Designing a minibinder against a GIY-YIG domain protein

The target is a GIY-YIG domain-containing protein from Algoriphagus ratkowskyi.

Target sequence: MIAYVIEWMGPYNDGDVISDDLEMGIYMITGKLKNRHYNQIHYFGISKNIVSSRIINGHHKKPLVNRNRIYWIGEIKSHKTVTREDLERVEHVFIQYLKHGLINEKKTKSLPQNLIILNNWFKKSGDVRKNKKYIGQTIPDVIFWDGEFWQTSYKLGFELD

Starting binder, 63 residues: SEKRKKMDEFTEASVEALQSVEPEFVVRVGAASLHFFRKAFGDNPANVEEFKKALKEVIEELQ

A model of the two together, with the target as the first chain:
Amino acid sequence: MIAYVIEWMGPYNDGDVISDDLEMGIYMITGKLKNRHYNQIHYFGISKNIVSSRIINGHHKKPLVNRNRIYWIGEIKSHKTVTREDLERVEHVFIQYLKHGLINEKKTKSLPQNLIILNNWFKKSGDVRKNKKYIGQTIPDVIFWDGEFWQTSYKLGFELD
Amino acid sequence: SEKRKKMDEFTEASVEALQSVEPEFVVRVGAASLHFFRKAFGDNPANVEEFKKALKEVIEELQ
């Protein structure tokens, strides 16, 4: 079983996302779809290059989320070297976990292997985000895919003792 | 016993997860694994301590 620790930075909007220069990262697009009134996460993606450039430069799904666009950019911190395969495994878990609300077109029926993902949420200042409002209600702090069942927790401060 | 086999498999998977991350994250992954162990197999003190011991031995080696 592989574990990933992801640090999520945000929220960003169209005006300030360019300030994030992360490469080899994961991102999400939240907001409202055309002709819809609910605000939620609509898209997950990855980029081996600068993530913000992927979002800004002609992203094919950005026009579909046409109001209240907010971005979160995720970095895998748990590995010295992050590969595209690492990004794809994590993306696959998020897409499968949230598939009912997403506009991703990738068709996936199963995960390739069991994973545990720890999500840490940060303000743009670098401080830990205590108030996880909409994101913390949608994405758990821990997602465990055991190959058969989803196991989750909205608490990250577990103790081993 | 089938429950014992499942606990041993979970323990091995958890050890692999600890070995998959950089040393500074090992304790956080171990703590999350313990949480899911309790959720899956309950809070029997002997089983929990056996699981904790297995993880703590690996954590000492990785740090």

Every structure and every effect on binding described here is a computed prediction, not a measurement.

If the binder carried Phe36 to Tyr, would its predicted binding get stronger? In the starting design, our parent, this helix 2 residue nestles among the target's Ile116, Val142, Phe144, Gln151 and Thr152. No, predicted binding weakens sharply, and the candidate has no reliable docking position. The added hydroxyl probably finds neither room nor a partner in this largely greasy pocket.

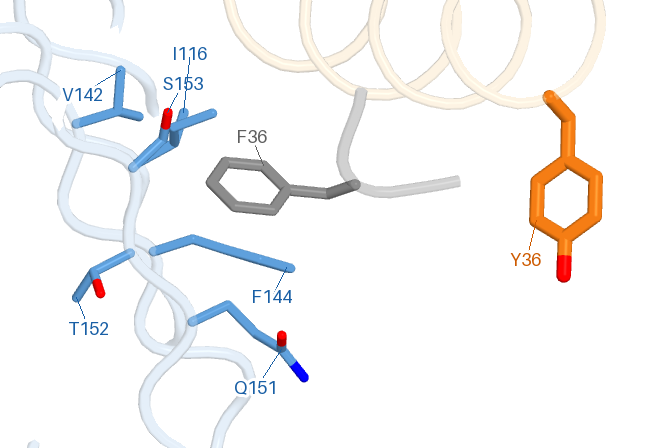
Phe36 to Tyr overlaid on the parent's pose near target Ile116, Val142 and Phe144, with the old side chain gray, the new one orange and target residues blue. Dashes in these pictures mark polar contacts in a single prediction; the description keeps to bonds found in a majority of the models.

Is a candidate with Glu22 to Asn and Ala32 to Asn predicted to bind more tightly than the parent? The binder's loop residue Glu22 lies against target Ser78, His79 and Lys80, with a backbone hydrogen bond to Ser78, while Ala32 in helix 2 touches target Phe158. No, modelled binding is far weaker, and no convincing complex forms. Losing the acid near a lysine could be responsible, as could pushing an amide against an aromatic ring.

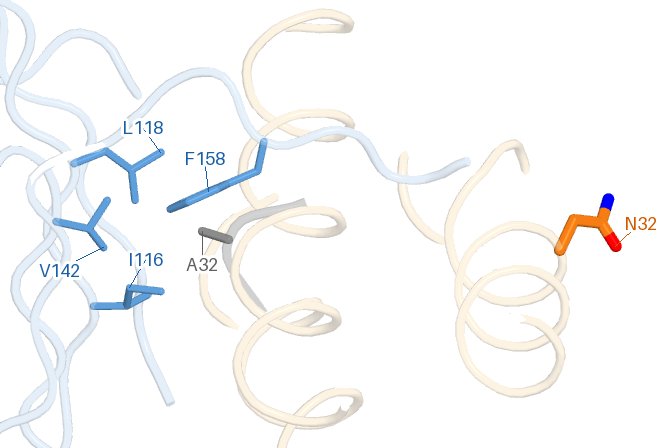
Ala32 to Asn overlaid on the parent's pose, with target Ile116, Leu118, Val142 and Phe158.

Are Glu16 to Lys and Ala32 to Ser likely to make the binder stickier? Glu16, in helix 1, hydrogen-bonds to the backbone of target Met1, and Ala32 rests on target Phe158. No, it is predicted to be much less sticky, with no dependable placement. Reversing the charge may break the bond to Met1, and serine may suit the greasy surroundings poorly; we cannot separate the two.

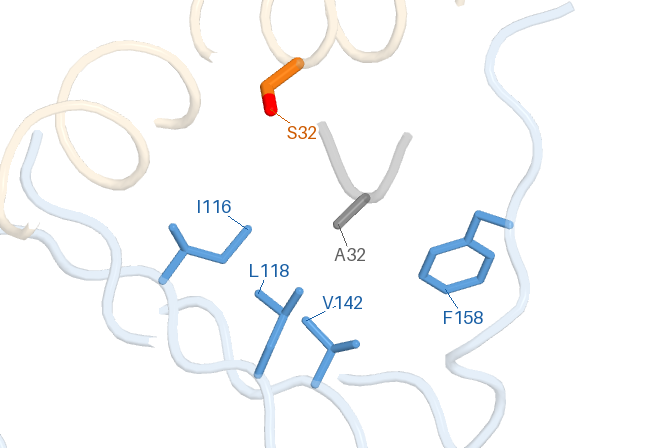
Ala32 to Ser overlaid on the parent's pose, with target Ile116, Leu118, Val142 and Phe158.

Would Phe25 to Asp with Gly30 to Ala be an improvement? Both sit in helix 2, where Phe25 covers target Val5, Lys77 and Ser78, and Gly30 only grazes target Leu160. No, the prediction is a large step backward. Ala30 now leans on Leu160, and the binder's Arg28 gains a hydrogen bond to target Asn120, but Asp25 loses Lys77. Those gains probably cannot repay swapping a broad ring for a small acid.

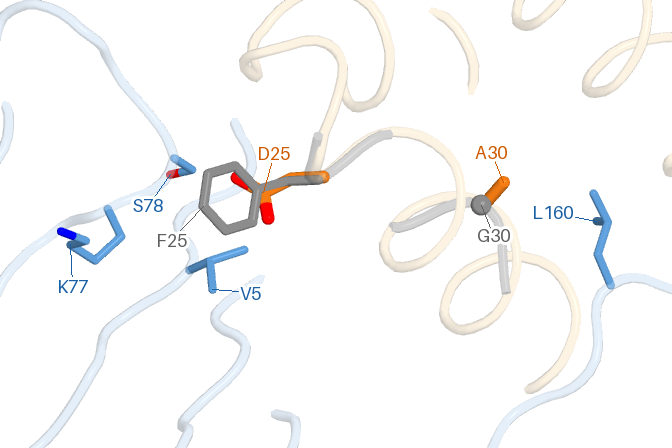
Phe25 to Asp and Gly30 to Ala, with target Val5, Lys77, Ser78 and Leu160.

What do Ala17 to Ser and Lys52 to Glu do to affinity? Ala17, in helix 1, makes a backbone hydrogen bond with target Met1, and Lys52, in helix 3, lies against target Asp161. They have no discernible effect on predicted affinity, so the parent stays. Ser17 keeps the bond and settles against Met1, while Glu52 hardly reaches Asp161. Either both changes are mild, or they offset each other.

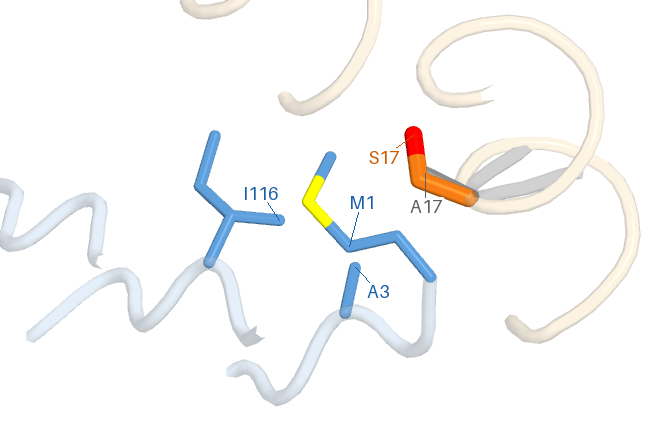
Ala17 to Ser, with target Met1, Ala3 and Ile116.

If the binder carried Ser20 to Tyr and Glu22 to Trp, would binding strengthen? Ser20, late in helix 1, touches target Ile2 and hydrogen-bonds with Ala3 and His79, while Glu22 follows the target's Ser78 to Lys80 loop. No, computed binding falls steeply, and the binder finds no settled position. Large rings plausibly crowd a region built on close hydrogen bonds, though either mutation might suffice.

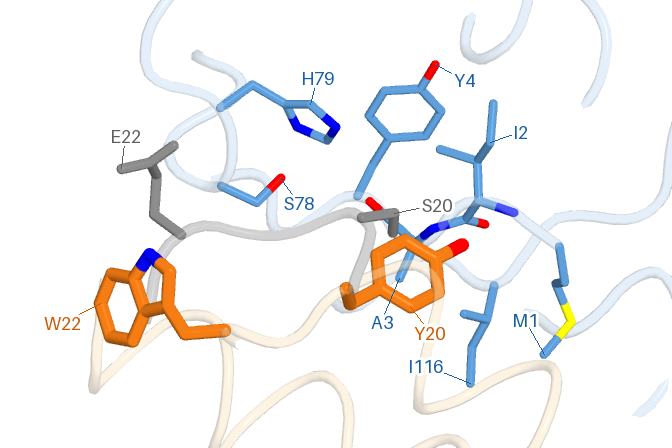
Ser20 to Tyr and Glu22 to Trp overlaid on the parent's pose, with target Ile2, Ala3, Ser78 and His79.

Does a candidate with Ala17 to Gln and Leu34 to His bind more tightly? Ala17 has its backbone bond to target Met1, and Leu34, in helix 2, meets target Leu160. No, binding is predicted to be much weaker, with no trustworthy arrangement of the chains. Glutamine may be too long for its space, or histidine may be a poor substitute in a leucine-to-leucine contact.

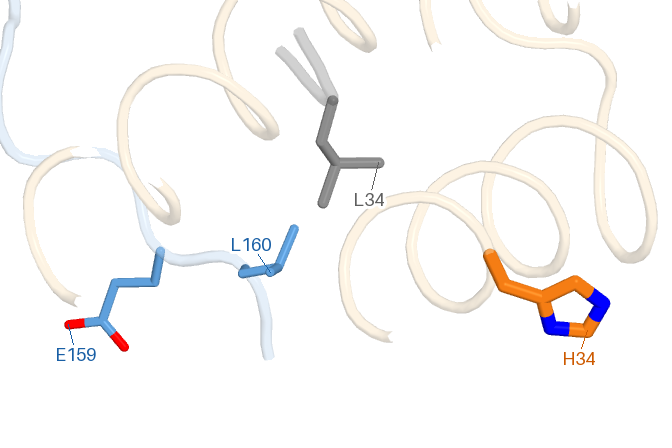
Leu34 to His overlaid on the parent's pose, with target Glu159 and Leu160.

Is Ala17 to Val alone likely to make the binder stickier? Again, the alanine bonds through its backbone to target Met1. No, it is predicted to be less sticky. Val17 touches target Met1, Ile2 and Ala3, but the backbone bond disappears. The binder's Glu16 also loses its bond to Met1, and Ser20 loses both Ile2 and its bond to Ala3. The branched side chain seems to wedge the partners apart, so extra packing comes at the price of hydrogen bonds.

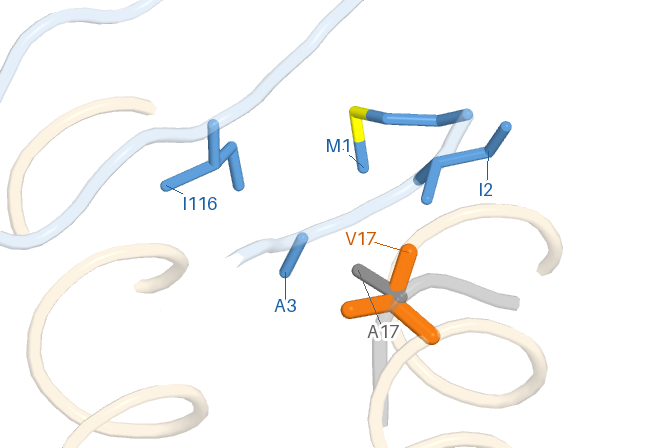
Ala17 to Val, with target Met1, Ile2, Ala3 and Ile116.

Would Phe25 to Glu improve on the parent? The binder's ring spans target Val5, Lys77 and Ser78. No, this is a big step backward in the prediction. Like aspartate, glutamate keeps Val5 and Ser78 but loses Lys77, despite their opposite charges. This patch apparently rewards a flat, nonpolar surface over an acid.

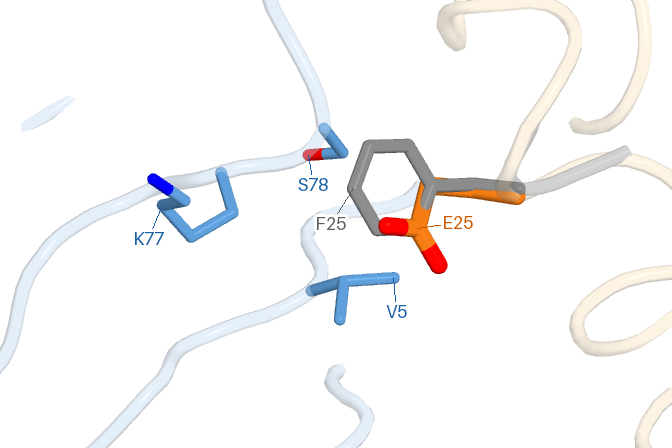
Phe25 to Glu, with target Val5, Lys77 and Ser78.

How do Phe25 to Tyr and Arg28 to Lys affect affinity? Phe25 lies across target Val5, Lys77 and Ser78, while Arg28, a turn further along helix 2, just brushes target Val5, Leu118 and Asn120. Predicted affinity increases, and this candidate becomes the parent. Tyr25 retains the ring's contacts, and Lys28 settles onto Leu118. Lysine's slimmer chain may fit better there, though the gain could belong to either mutation.

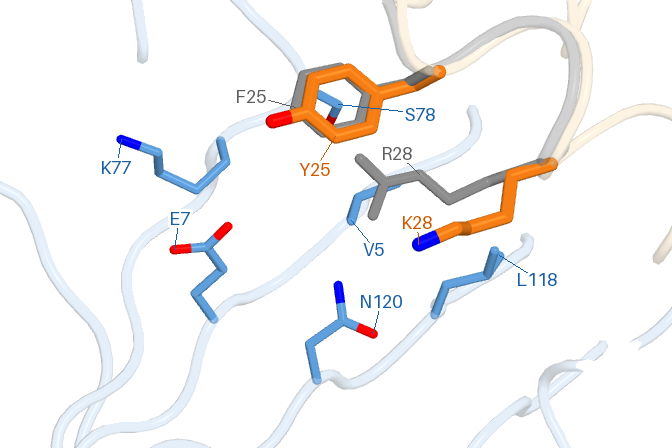
Phe25 to Tyr and Arg28 to Lys, with target Val5, Lys77, Ser78, Leu118 and Asn120.

If the binder carried Phe10 to Arg, would binding get stronger? Phe10, in helix 1, rests against target Phe144. Yes, predicted binding strengthens, and Arg10 is carried forward. It still lies on Phe144 and adds a salt bridge to target Asp146. Elsewhere, the binder's Phe36 regains a contact with Ile116 that had slipped in the parent, and Lys56 loses a salt bridge to target Asp161. Arginine probably suits this spot because it can both cover a ring and reach a neighboring acid.

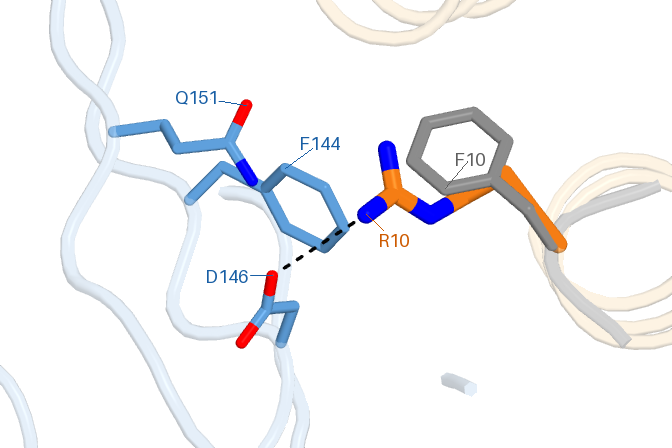
Phe10 to Arg, with target Phe144, Asp146 and Gln151.

Does the Glu22 to Asp candidate bind more tightly? Glu22 runs along target Ser78, His79 and Lys80, bonded by its backbone to Ser78. No, predicted binding is far weaker, and no reliable complex emerges. The charge is unchanged, so glutamate's reach or its backbone preferences probably matter. That would also fit the earlier candidates carrying asparagine or tryptophan here.

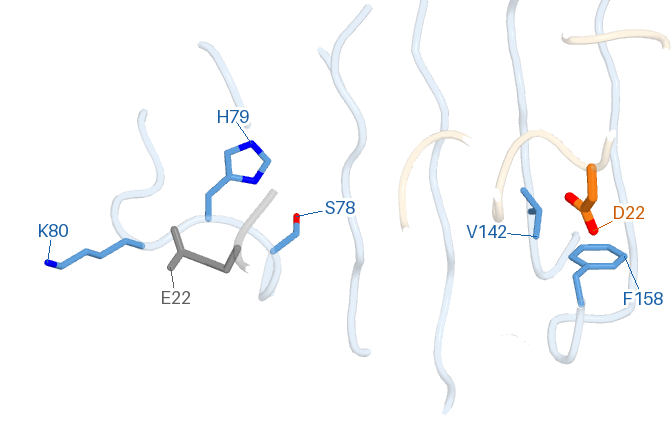
Glu22 to Asp overlaid on the parent's pose, with target Ser78, His79 and Lys80.

Are Ala13 to Lys and Asn44 to Asp likely to make the binder stickier? Ala13, in helix 1, touches target Met1, while Asn44 sits in a binder loop with no lasting target contact. No, the computed result is far less sticky. The binder shifts, neither new residue holds on to the target, and Phe36 loses target Ile116. Position 13 is the likelier cause, since it began in the interface.

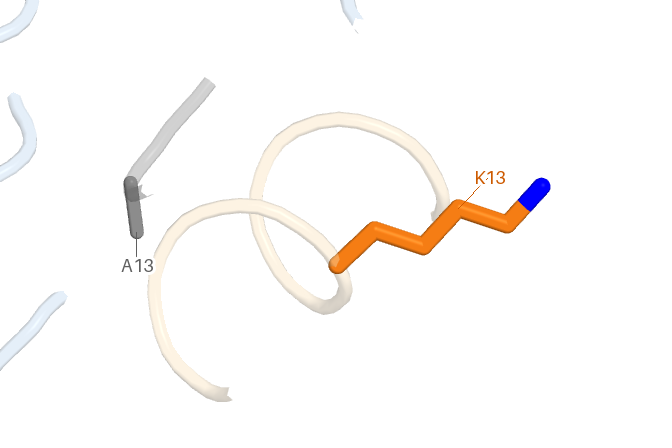
Ala13 to Lys, with the parent binder overlaid on the candidate's pose and no target residue near enough to draw.

Would Ala13 to Lys by itself improve on the parent? The alanine's methyl group sits against target Met1. No, it is a large predicted step backward, with no credible docking position. This mutation is therefore enough without Asp44, probably because a long, charged chain cannot fit against Met1.

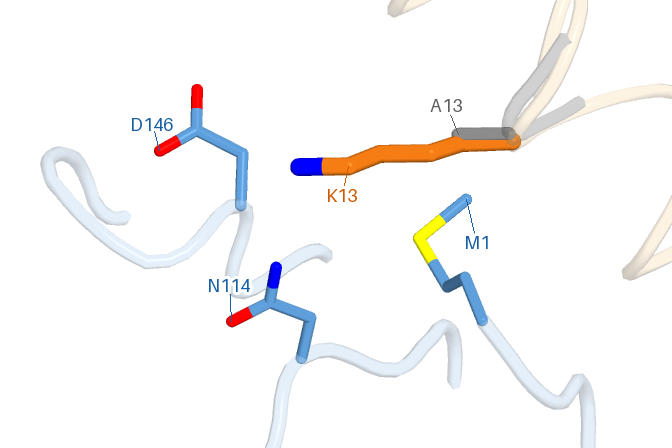
Ala13 to Lys, with target Met1, Asn114 and Asp146.

What do Ser33 to Leu and His35 to Tyr do to affinity? In helix 2, Ser33 scarcely reaches target Ile116, and His35 lies against target Phe158. Predicted affinity increases, and both mutations pass into the new parent. Leu33 presses against Ile116, while Tyr35 leaves Phe158 and only skims target Ser153. The binder's Ala17 also gains packing with target Met1. The new greasy contact at position 33 is the more obvious explanation, but neither mutation is tested alone.

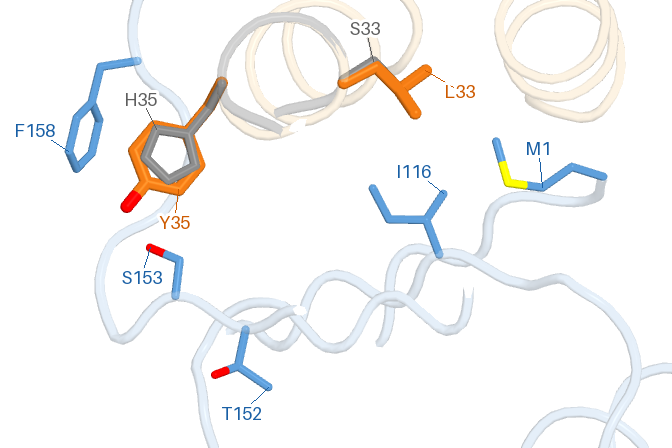
Ser33 to Leu and His35 to Tyr, with target Ile116, Ser153 and Phe158.

If the binder carried Ala13 to Ser, would binding strengthen? Ala13 still touches target Met1. No, predicted binding stays about the same, and the parent is kept. Ser13 preserves the contact. Set beside lysine, this suggests that a small side chain matters more here than a nonpolar one.

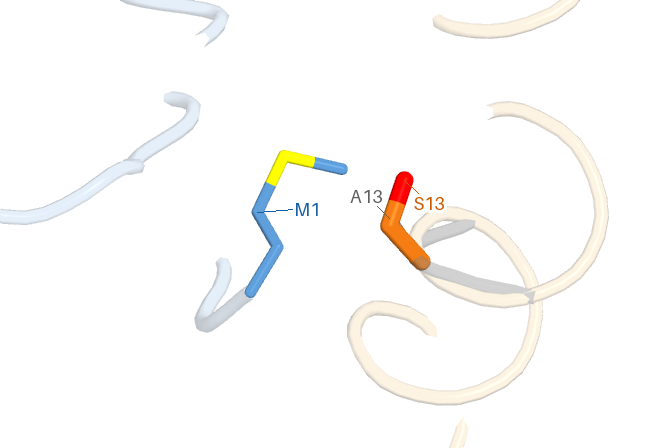
Ala13 to Ser, with target Met1.

Does the Val21 to Pro candidate bind more tightly? Val21, in the loop after helix 1, contacts target Ala3 and Ser78. No, modelled binding is much weaker, and the binder has no dependable placement. Proline lacks a backbone NH and restricts the chain, so it may distort the loop that positions the binder's Ser20 and Glu22.

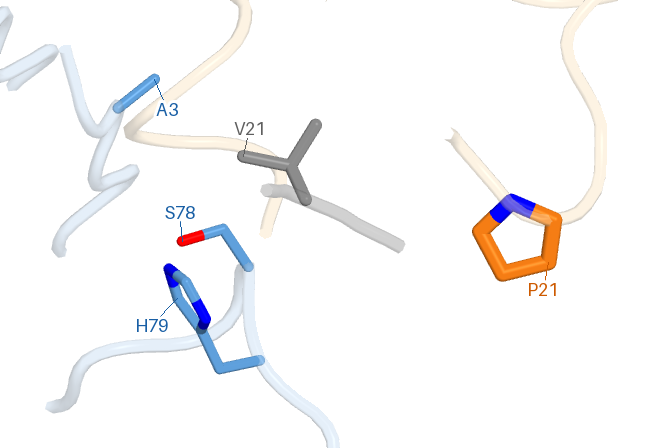
Val21 to Pro overlaid on the parent's pose, with target Ala3, Ser78 and His79.

The best design carries Phe10 to Arg, Phe25 to Tyr, Arg28 to Lys, Ser33 to Leu and His35 to Tyr. It is predicted to bind far better than the starting binder, through a confidently modelled interface.

Final sequence: SEKRKKMDERTEASVEALQSVEPEYVVKVGAALLYFFRKAFGDNPANVEEFKKALKEVIEELQ

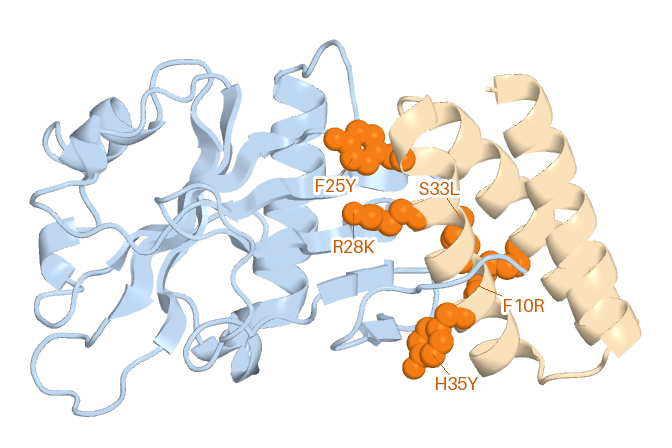
The final complex, with the target pale blue, the binder pale orange and side chains that differ from the start as orange spheres.

So what does this target want? Along helix 2, the predictions favor nonpolar contact: Phe36 in the pocket formed by target Ile116, Val142 and Phe144, and an aromatic ring at binder position 25 over target Val5, Lys77 and Ser78. Leu33 against target Ile116 and Lys28 against target Leu118 also belong to favored designs, though each arrived with a second mutation. In helix 1, the predictions favor Arg10, which serves both Phe144 and Asp146 of the target.

Near the target's Met1 to Ala3 and its Ser78 to Lys80 loop, they favor a close fit that preserves hydrogen bonds: small residues at binder positions 13 and 17, with Ser20, Val21 and Glu22 left in place. They argue against lysine at 13, valine at 17, proline at 21, aspartate at 22, acids at 25 and tyrosine at 36. Keeping the binder's Glu16, Ala32 and Leu34 also looks prudent, although those positions were only changed alongside others.